Mutating a minibinder against a dirigent protein

The target, a dirigent protein: MQGTGGCVFDFLVSNSGYATELGAFTGYAEFIPNLCDLTYTGFFYWTAANGDQISGPFSGYLTPTATQGVFDNHETAIVTGGTGRFAGATGIFTLTGQVNFATLSFALPWKGTISSVGSTK

The starting binder: DFYVPGEGLALAAFAQLAYLYRGNVSSVEEMRREFERAFERREEAGREWIEEAREEGLDVDSEIFERFMERLREVAEEIVEDFERRQ

This is the structural model for those sequences.
């Protein structure tokens, strides 16, 4: 059997968190996993408490581990858009993390920077 | 440095979909039970995450979370149907 078209699905995902450049934020992302090769792509939209936003594409993949239910993941997210103090912002974030679907636990240590050009006074 | 719990729940769901998609169950009935158990746990974890976030002043969009859970169930059914065809 060929899994063409039958492996790729789309989701809308809700997010929240804290980031040095944004402070507290909420947001969402389009998330498009491929169950045949364990890759995924998407586009995120994160909004800081004051309404300023960053957005951009992301992509990554999962790698099975020897422990059942545990997967490593590798992801790159790129800031390509922004508003307010993030107008014209760029950035690259990378992640080498791990998720465990048996315990619903995860370690997602994002690393990277955002170049905020800010249009505020 | 980010803390993004919604992403973790989504990635864990993807991992489990992929695990079951590979046929790591002995029957269609077992696959359905594994999905239902997973949905109950993810709904509970998601509600806990939303409550905790809101207690910290982060207004997570719960309608998007509910849509995510609905979509996850739709995808799981497609996977079950595909497994049935391969029997």
């Amino acid at each position: 059997m060929q899994g063409t078209g039958g492996c790729v699905f789309d989701f809308l995902v809700s997010n929240s968190g804290y980031a040095t450049e944004l402070g507290a934020f909420t947001g969402y992302a389009e998330f498009i996993p491929n169950l045949c090769d364990l890759t995924y792509t998407g586009f995120f939209y994160w909004t800081a408490a004051n309404g300023d936003q960053i957005s951009g594409p992301f992509s990554g993949y999962l790698t099975p581990t020897a422990t059942q239910g545990v997967f490593d993941n590798h992801e790159t997210a790129i800031v390509t858009g922004g508003t307010g103090r993030f107008a014209g912002a760029t950035g690259i974030f990378t992640l080498t993390g791990q998720v465990n679907f048996a315990t619903l636990s995860f370690a997602l240590p994002w690393k990277g920077t955002i170049s905020s050009v800010g249009s505020t006074k | 440095d980010f803390y993004v719990p919604g992403e973790g729940l989504a990635l864990a769901a993807f991992a489990q979909l992929a695990y079951l998609y590979r046929g790591n169950v002995s029957s269609v009935e077992e696959m359905r039970r594994e999905f239902e158990r997973a949905f109950e746990r993810r709904e509970e974890a998601g509600r806990e995450w939303i409550e905790e976030a809101r207690e910290e002043g982060l207004d997570v969009d719960s309608e998007i979370f509910e849509r995510f859970m609905e979509r996850l169930r739709e995808v799981a059914e497609e996977i079950v149907e595909d497994f049935e065809r391969r029997q």

Nothing was measured here; all structures and outcomes were computed predictions.

1. The binder was altered by phenylalanine in place of Gln16, a first-helix residue that lay against target Phe101. Its predicted grip was thereby greatly loosened. The ring still met Phe101, and binder Phe2 gained contacts, but binder Glu7, Leu11 and Ala12 lost target Leu108, Val99 and Phe101, respectively. The larger side chain may have unseated the helix.

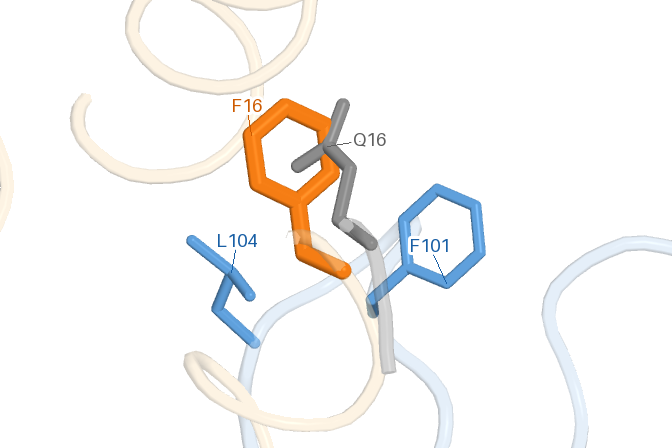
Phenylalanine in place of Gln16 near target Phe101 and Leu104, with the old side chain gray, the new one orange and target residues blue. Here and below, any dashes link polar atoms that lie close in one sampled model; the text goes by what most predictions agree on, which may be fewer bonds.

2. Serine in place of Asp1 changed the binder's first residue, which grazed target Tyr18, Ala19, Thr20 and Trp110. The modelled interface was plausibly more stable, and this variant became the parent. Serine itself made little contact, but binder Ala10 reached target Phe31 and binder Arg22 hydrogen-bonded to the backbone of target Cys36, so the benefit may have been indirect.

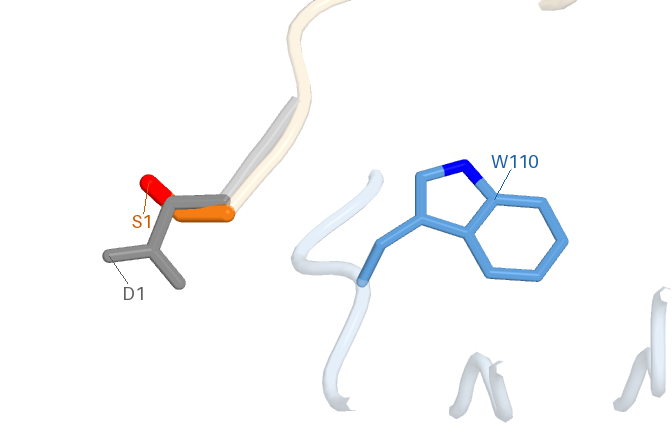
Serine in place of Asp1, with target Trp110.

3. Leucine went in place of Ile79, which touched target Leu35 from the third helix. Swapped into the parent, it did not appreciably alter predicted binding and was dropped. Leucine kept that contact and added target Phe9, suggesting that either aliphatic shape suited this hydrophobic patch.

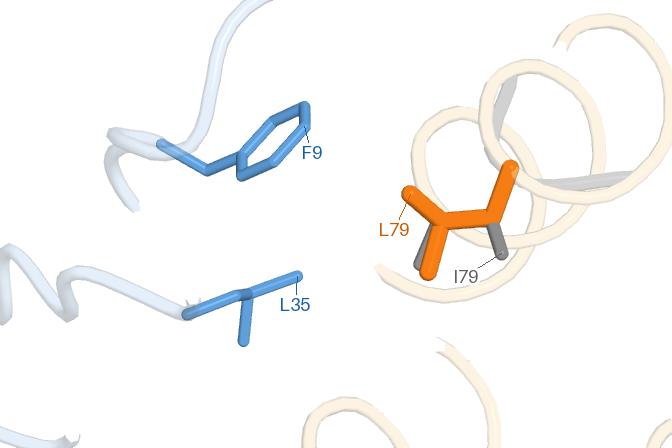
Leucine in place of Ile79, with target Phe9 and Leu35.

4. Next came glutamine in place of Leu17, a first-helix residue resting on target Leu35. Relative to the parent, predicted binding deteriorated sharply, and leucine stayed. Glutamine only brushed target Phe11 and Leu35, while binder Trp49 lost its contact with target Asn15 and its hydrogen bond to target Ser16. A polar amide was probably a poor cover for this greasy surface.

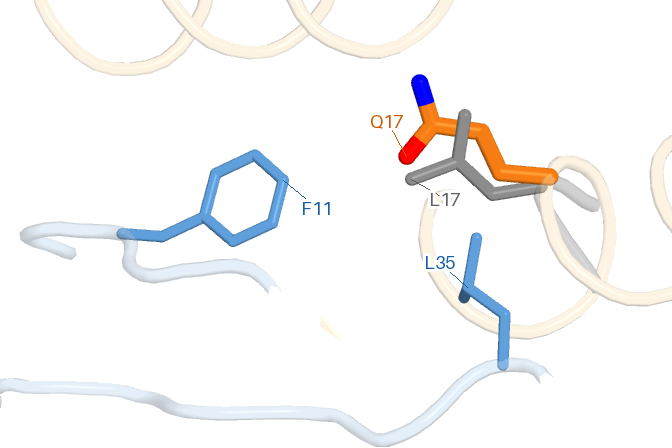
Glutamine in place of Leu17, with target Phe11 and Leu35.

5. Phenylalanine in place of Tyr21 removed the hydroxyl from a first-helix ring that met target Cys7, Leu35 and Cys36. Set against the parent, the variant was predicted to be a roughly equivalent binder and was not kept. The same contacts persisted, so the ring apparently mattered more than its hydroxyl.

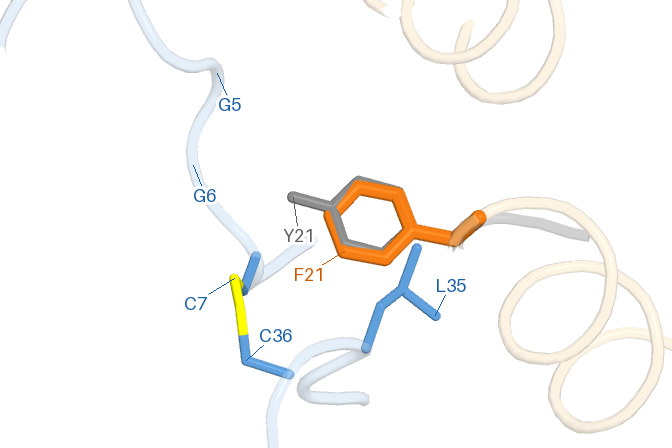
Phenylalanine in place of Tyr21, with target Gly5, Gly6, Cys7, Leu35 and Cys36.

6. Consider tyrosine in place of Pro5, which touched target Phe106 from the start of the first helix. It made little difference to predicted binding, and the parent stood. Tyrosine lay against target Ser16 instead, forming a hydrogen bond between their backbones, and binder Phe2 formed another with target Trp110. These gains may merely have offset the loss of Phe106.

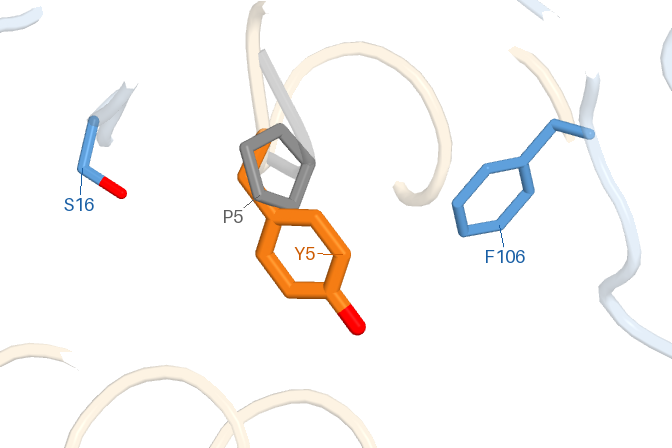
Tyrosine in place of Pro5, with target Ser16 and Phe106.

7. The binder received arginine in place of Phe14, whose ring reached from the first helix into a pocket of target Phe31, Pro33, Asn34, Leu35, Leu38, Thr39, Tyr40 and Leu62. Its predicted grip was greatly loosened, and the mutation was discarded. The variant could not be placed reliably on the target, so its contacts were unknown. Burying a charge in this largely nonpolar pocket was probably too costly.

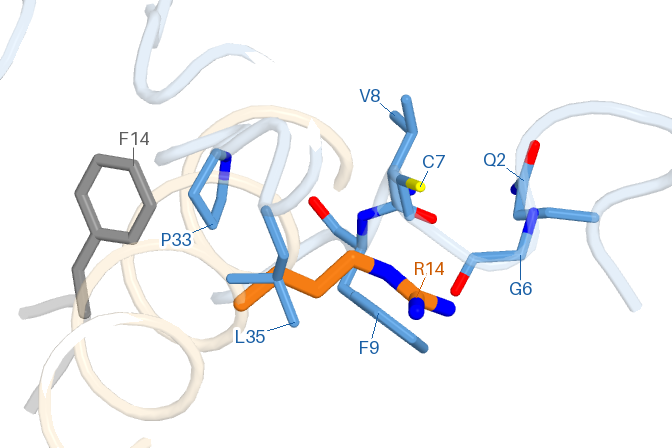
Arginine in place of Phe14, overlaid on the parent's pose, with target residues including Cys7, Phe9, Pro33 and Leu35.

8. Tyrosine was put in place of Arg71, a third-helix residue that touched target Phe11 and hydrogen-bonded to the backbone of target Asp10. The modelled interface was plausibly as stable as before, and arginine stayed. Tyrosine lay against target Phe9 and Phe11 without that bond, while binder Phe2 lost target Ala19 and Trp46. Aromatic packing may have compensated for the losses.

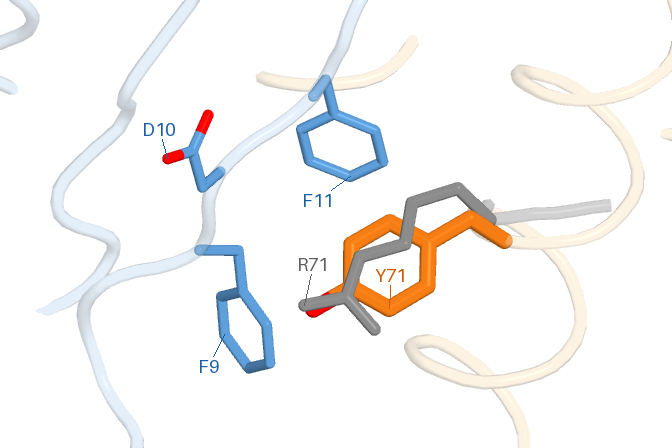
Tyrosine in place of Arg71, with target Phe9, Asp10 and Phe11.

9. Aspartate went in place of Val4, which met target Asn15 and Trp46 from the binder's opening loop. Swapped into the parent, it boosted predicted binding and was carried forward. Aspartate sat against target Asn15 and Ser16, hydrogen-bonding to the former and to the backbone of the latter. Satisfying these polar groups likely outweighed losing the Trp46 contact and the bond from binder Arg22 to target Cys36.

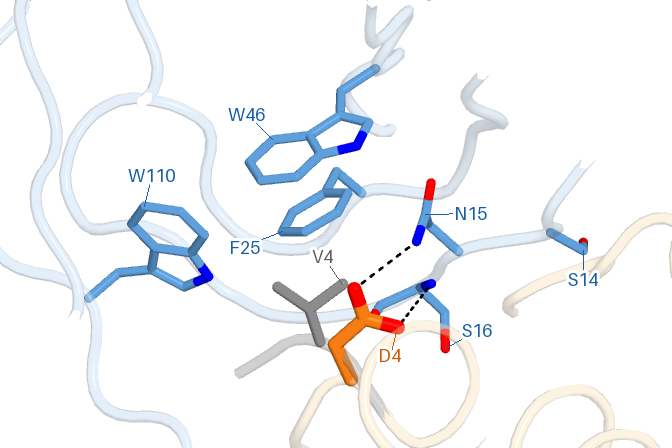
Aspartate in place of Val4, with target Ser14, Asn15, Ser16, Phe25, Trp46 and Trp110.

10. Tyrosine in place of Phe14 added a hydroxyl to the ring in the pocket around target Phe31, Leu35 and Tyr40. Relative to the parent, predicted binding was essentially unchanged, and phenylalanine stayed. Tyrosine kept most of the packing and hydrogen-bonded to the backbones of target Asn34, Leu38 and Thr39. Those bonds perhaps only repaid the cost of stripping water from the hydroxyl.

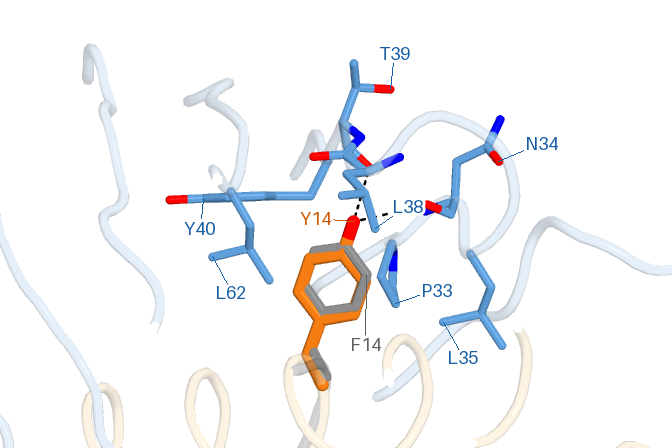
Tyrosine in place of Phe14, with target Pro33, Asn34, Leu35, Leu38, Thr39, Tyr40 and Leu62.

11. Valine was tried in place of Gln16, the binder's neighbor of target Phe101. Set against the parent, this variant was predicted to be a far weaker binder and was dropped. No trustworthy pose emerged to explain the result. Valine's branching suits helices poorly, but since phenylalanine also failed, the position may have favored glutamine's slender shape and polar tip.

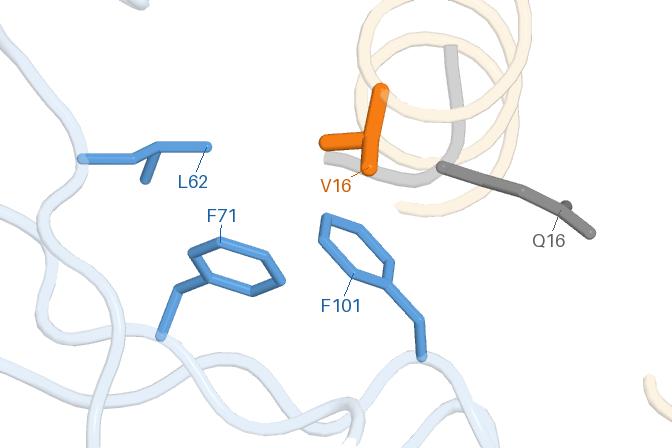
Valine in place of Gln16, with target Leu62, Phe71 and Phe101.

12. Take glutamate in place of Arg42, which leaned on target Leu104 from the second helix. It hardly changed predicted binding and was not adopted. Glutamate only skimmed Leu104, while binder Asp4 and Ala15 gained target Phe25 and Phe101, respectively. Neither the positive charge nor close packing seemed essential here.

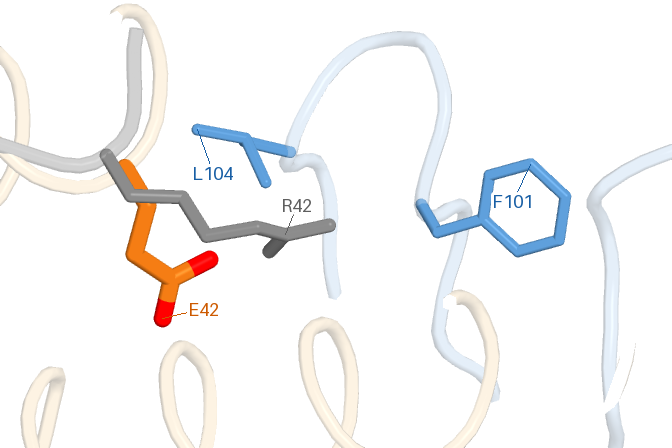
Glutamate in place of Arg42, with target Phe101 and Leu104.

13. The binder was altered by alanine in place of Glu56, a second-helix residue with no lasting target contact. Its predicted grip stayed about as it was, and the parent was retained. Alanine made no consistent contact either, which probably explained the indifference.

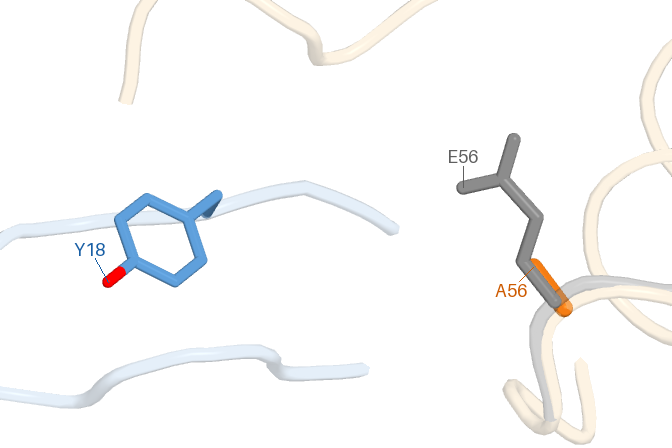
Alanine in place of Glu56, with target Tyr18.

14. Phenylalanine in place of Leu58 enlarged a binder loop residue that rested on target Ala24 and Thr26. The modelled interface was plausibly less stable, and leucine stayed. The ring added target Ser16, Gly17, Tyr18 and Phe25, but binder Asp61 lost its backbone hydrogen bond to target Ser14, and binder Glu7 lost its packing against target Trp110. Accommodating the ring may have displaced more useful interactions.

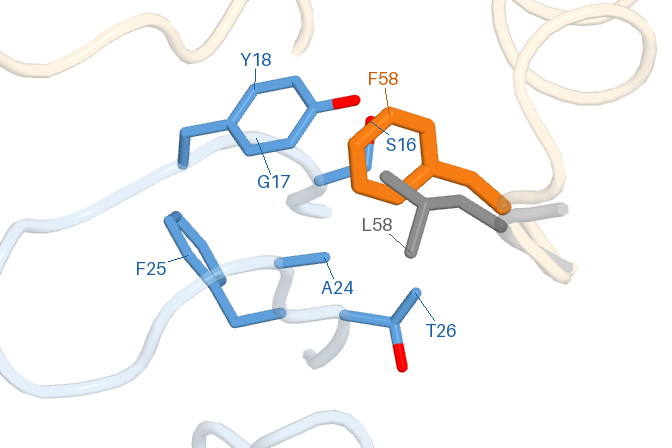
Phenylalanine in place of Leu58, with target Ser16, Gly17, Tyr18, Ala24, Phe25 and Thr26.

15. Proline went in place of Arg42, the second-helix contact with target Leu104. Swapped into the parent, it severely impaired predicted binding and was discarded. Proline made no lasting contact. Binder Tyr3 and Leu11 lost target Phe106 and Val99, and binder Glu7 lost a hydrogen bond to target Trp110, although binder Tyr19 and Trp49 gained target Gly69 and Phe106. Since glutamate had been tolerated, the likely cause was distortion of the helix by proline, which cannot donate a backbone hydrogen bond.

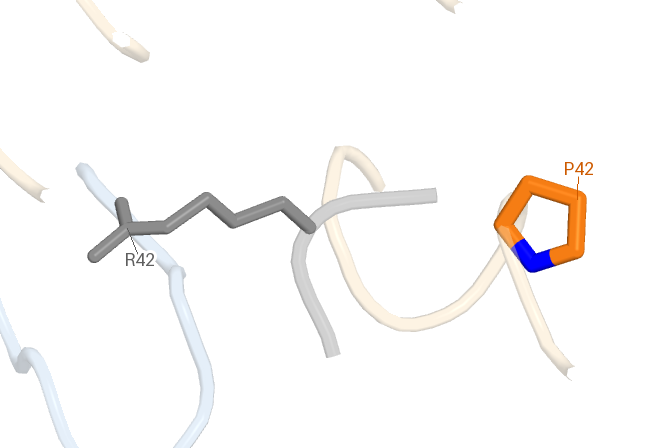
Proline in place of Arg42, with the parent overlaid on the variant's pose and no target residue near enough to draw.

16. Next came alanine in place of Gly8, a first-helix residue that scarcely reached target Phe106 and Leu108. Relative to the parent, predicted binding improved, and the mutation was kept. The new methyl group met target Phe106, as did binder Ala12. Binder Ala15 and Arg41 gained target Phe101 and Thr103, while binder Leu11 lost target Phe31 and Val99. Alanine probably filled a small gap and steadied the helix.

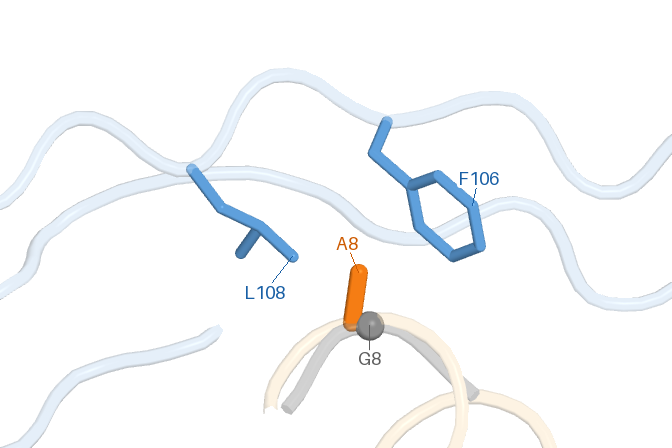
Alanine in place of Gly8, with target Phe106 and Leu108.

The best design carried serine in place of Asp1, aspartate in place of Val4 and alanine in place of Gly8. It had a confidently modelled interface and was predicted to bind far better than the starting binder.

Its sequence: SFYDPGEALALAAFAQLAYLYRGNVSSVEEMRREFERAFERREEAGREWIEEAREEGLDVDSEIFERFMERLREVAEEIVEDFERRQ

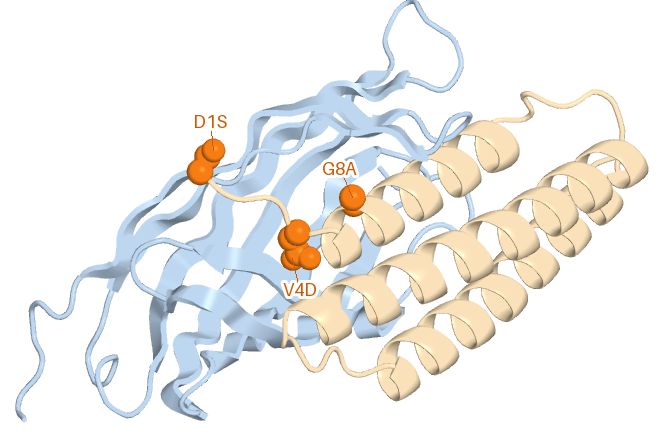
The whole final complex, with the target pale blue, the binder pale orange and the side chains that differ from the start as orange spheres.

For this target, the predictions favored a largely hydrophobic first helix on the binder. It needed an uncharged aromatic ring at position 14 for the pocket around target Phe31 and Tyr40, and leucine at 17 against target Leu35, with either tested ring serving at 21. Alanine at 8 suited target Phe106, and glutamine at 16 suited target Phe101. In the opening loop, serine was preferred at 1, and aspartate at 4 supplied hydrogen bonds to target Asn15 and Ser16. Binder Phe2, Trp49, Ile64 and Phe68 also contributed packing in the model, though they were never varied.

The predictions argued against a positive charge at binder position 14, a polar side chain at 17, phenylalanine or valine at 16, extra bulk at 58 and proline within the second helix. Added contacts alone did not ensure better predicted binding, particularly when others were lost elsewhere.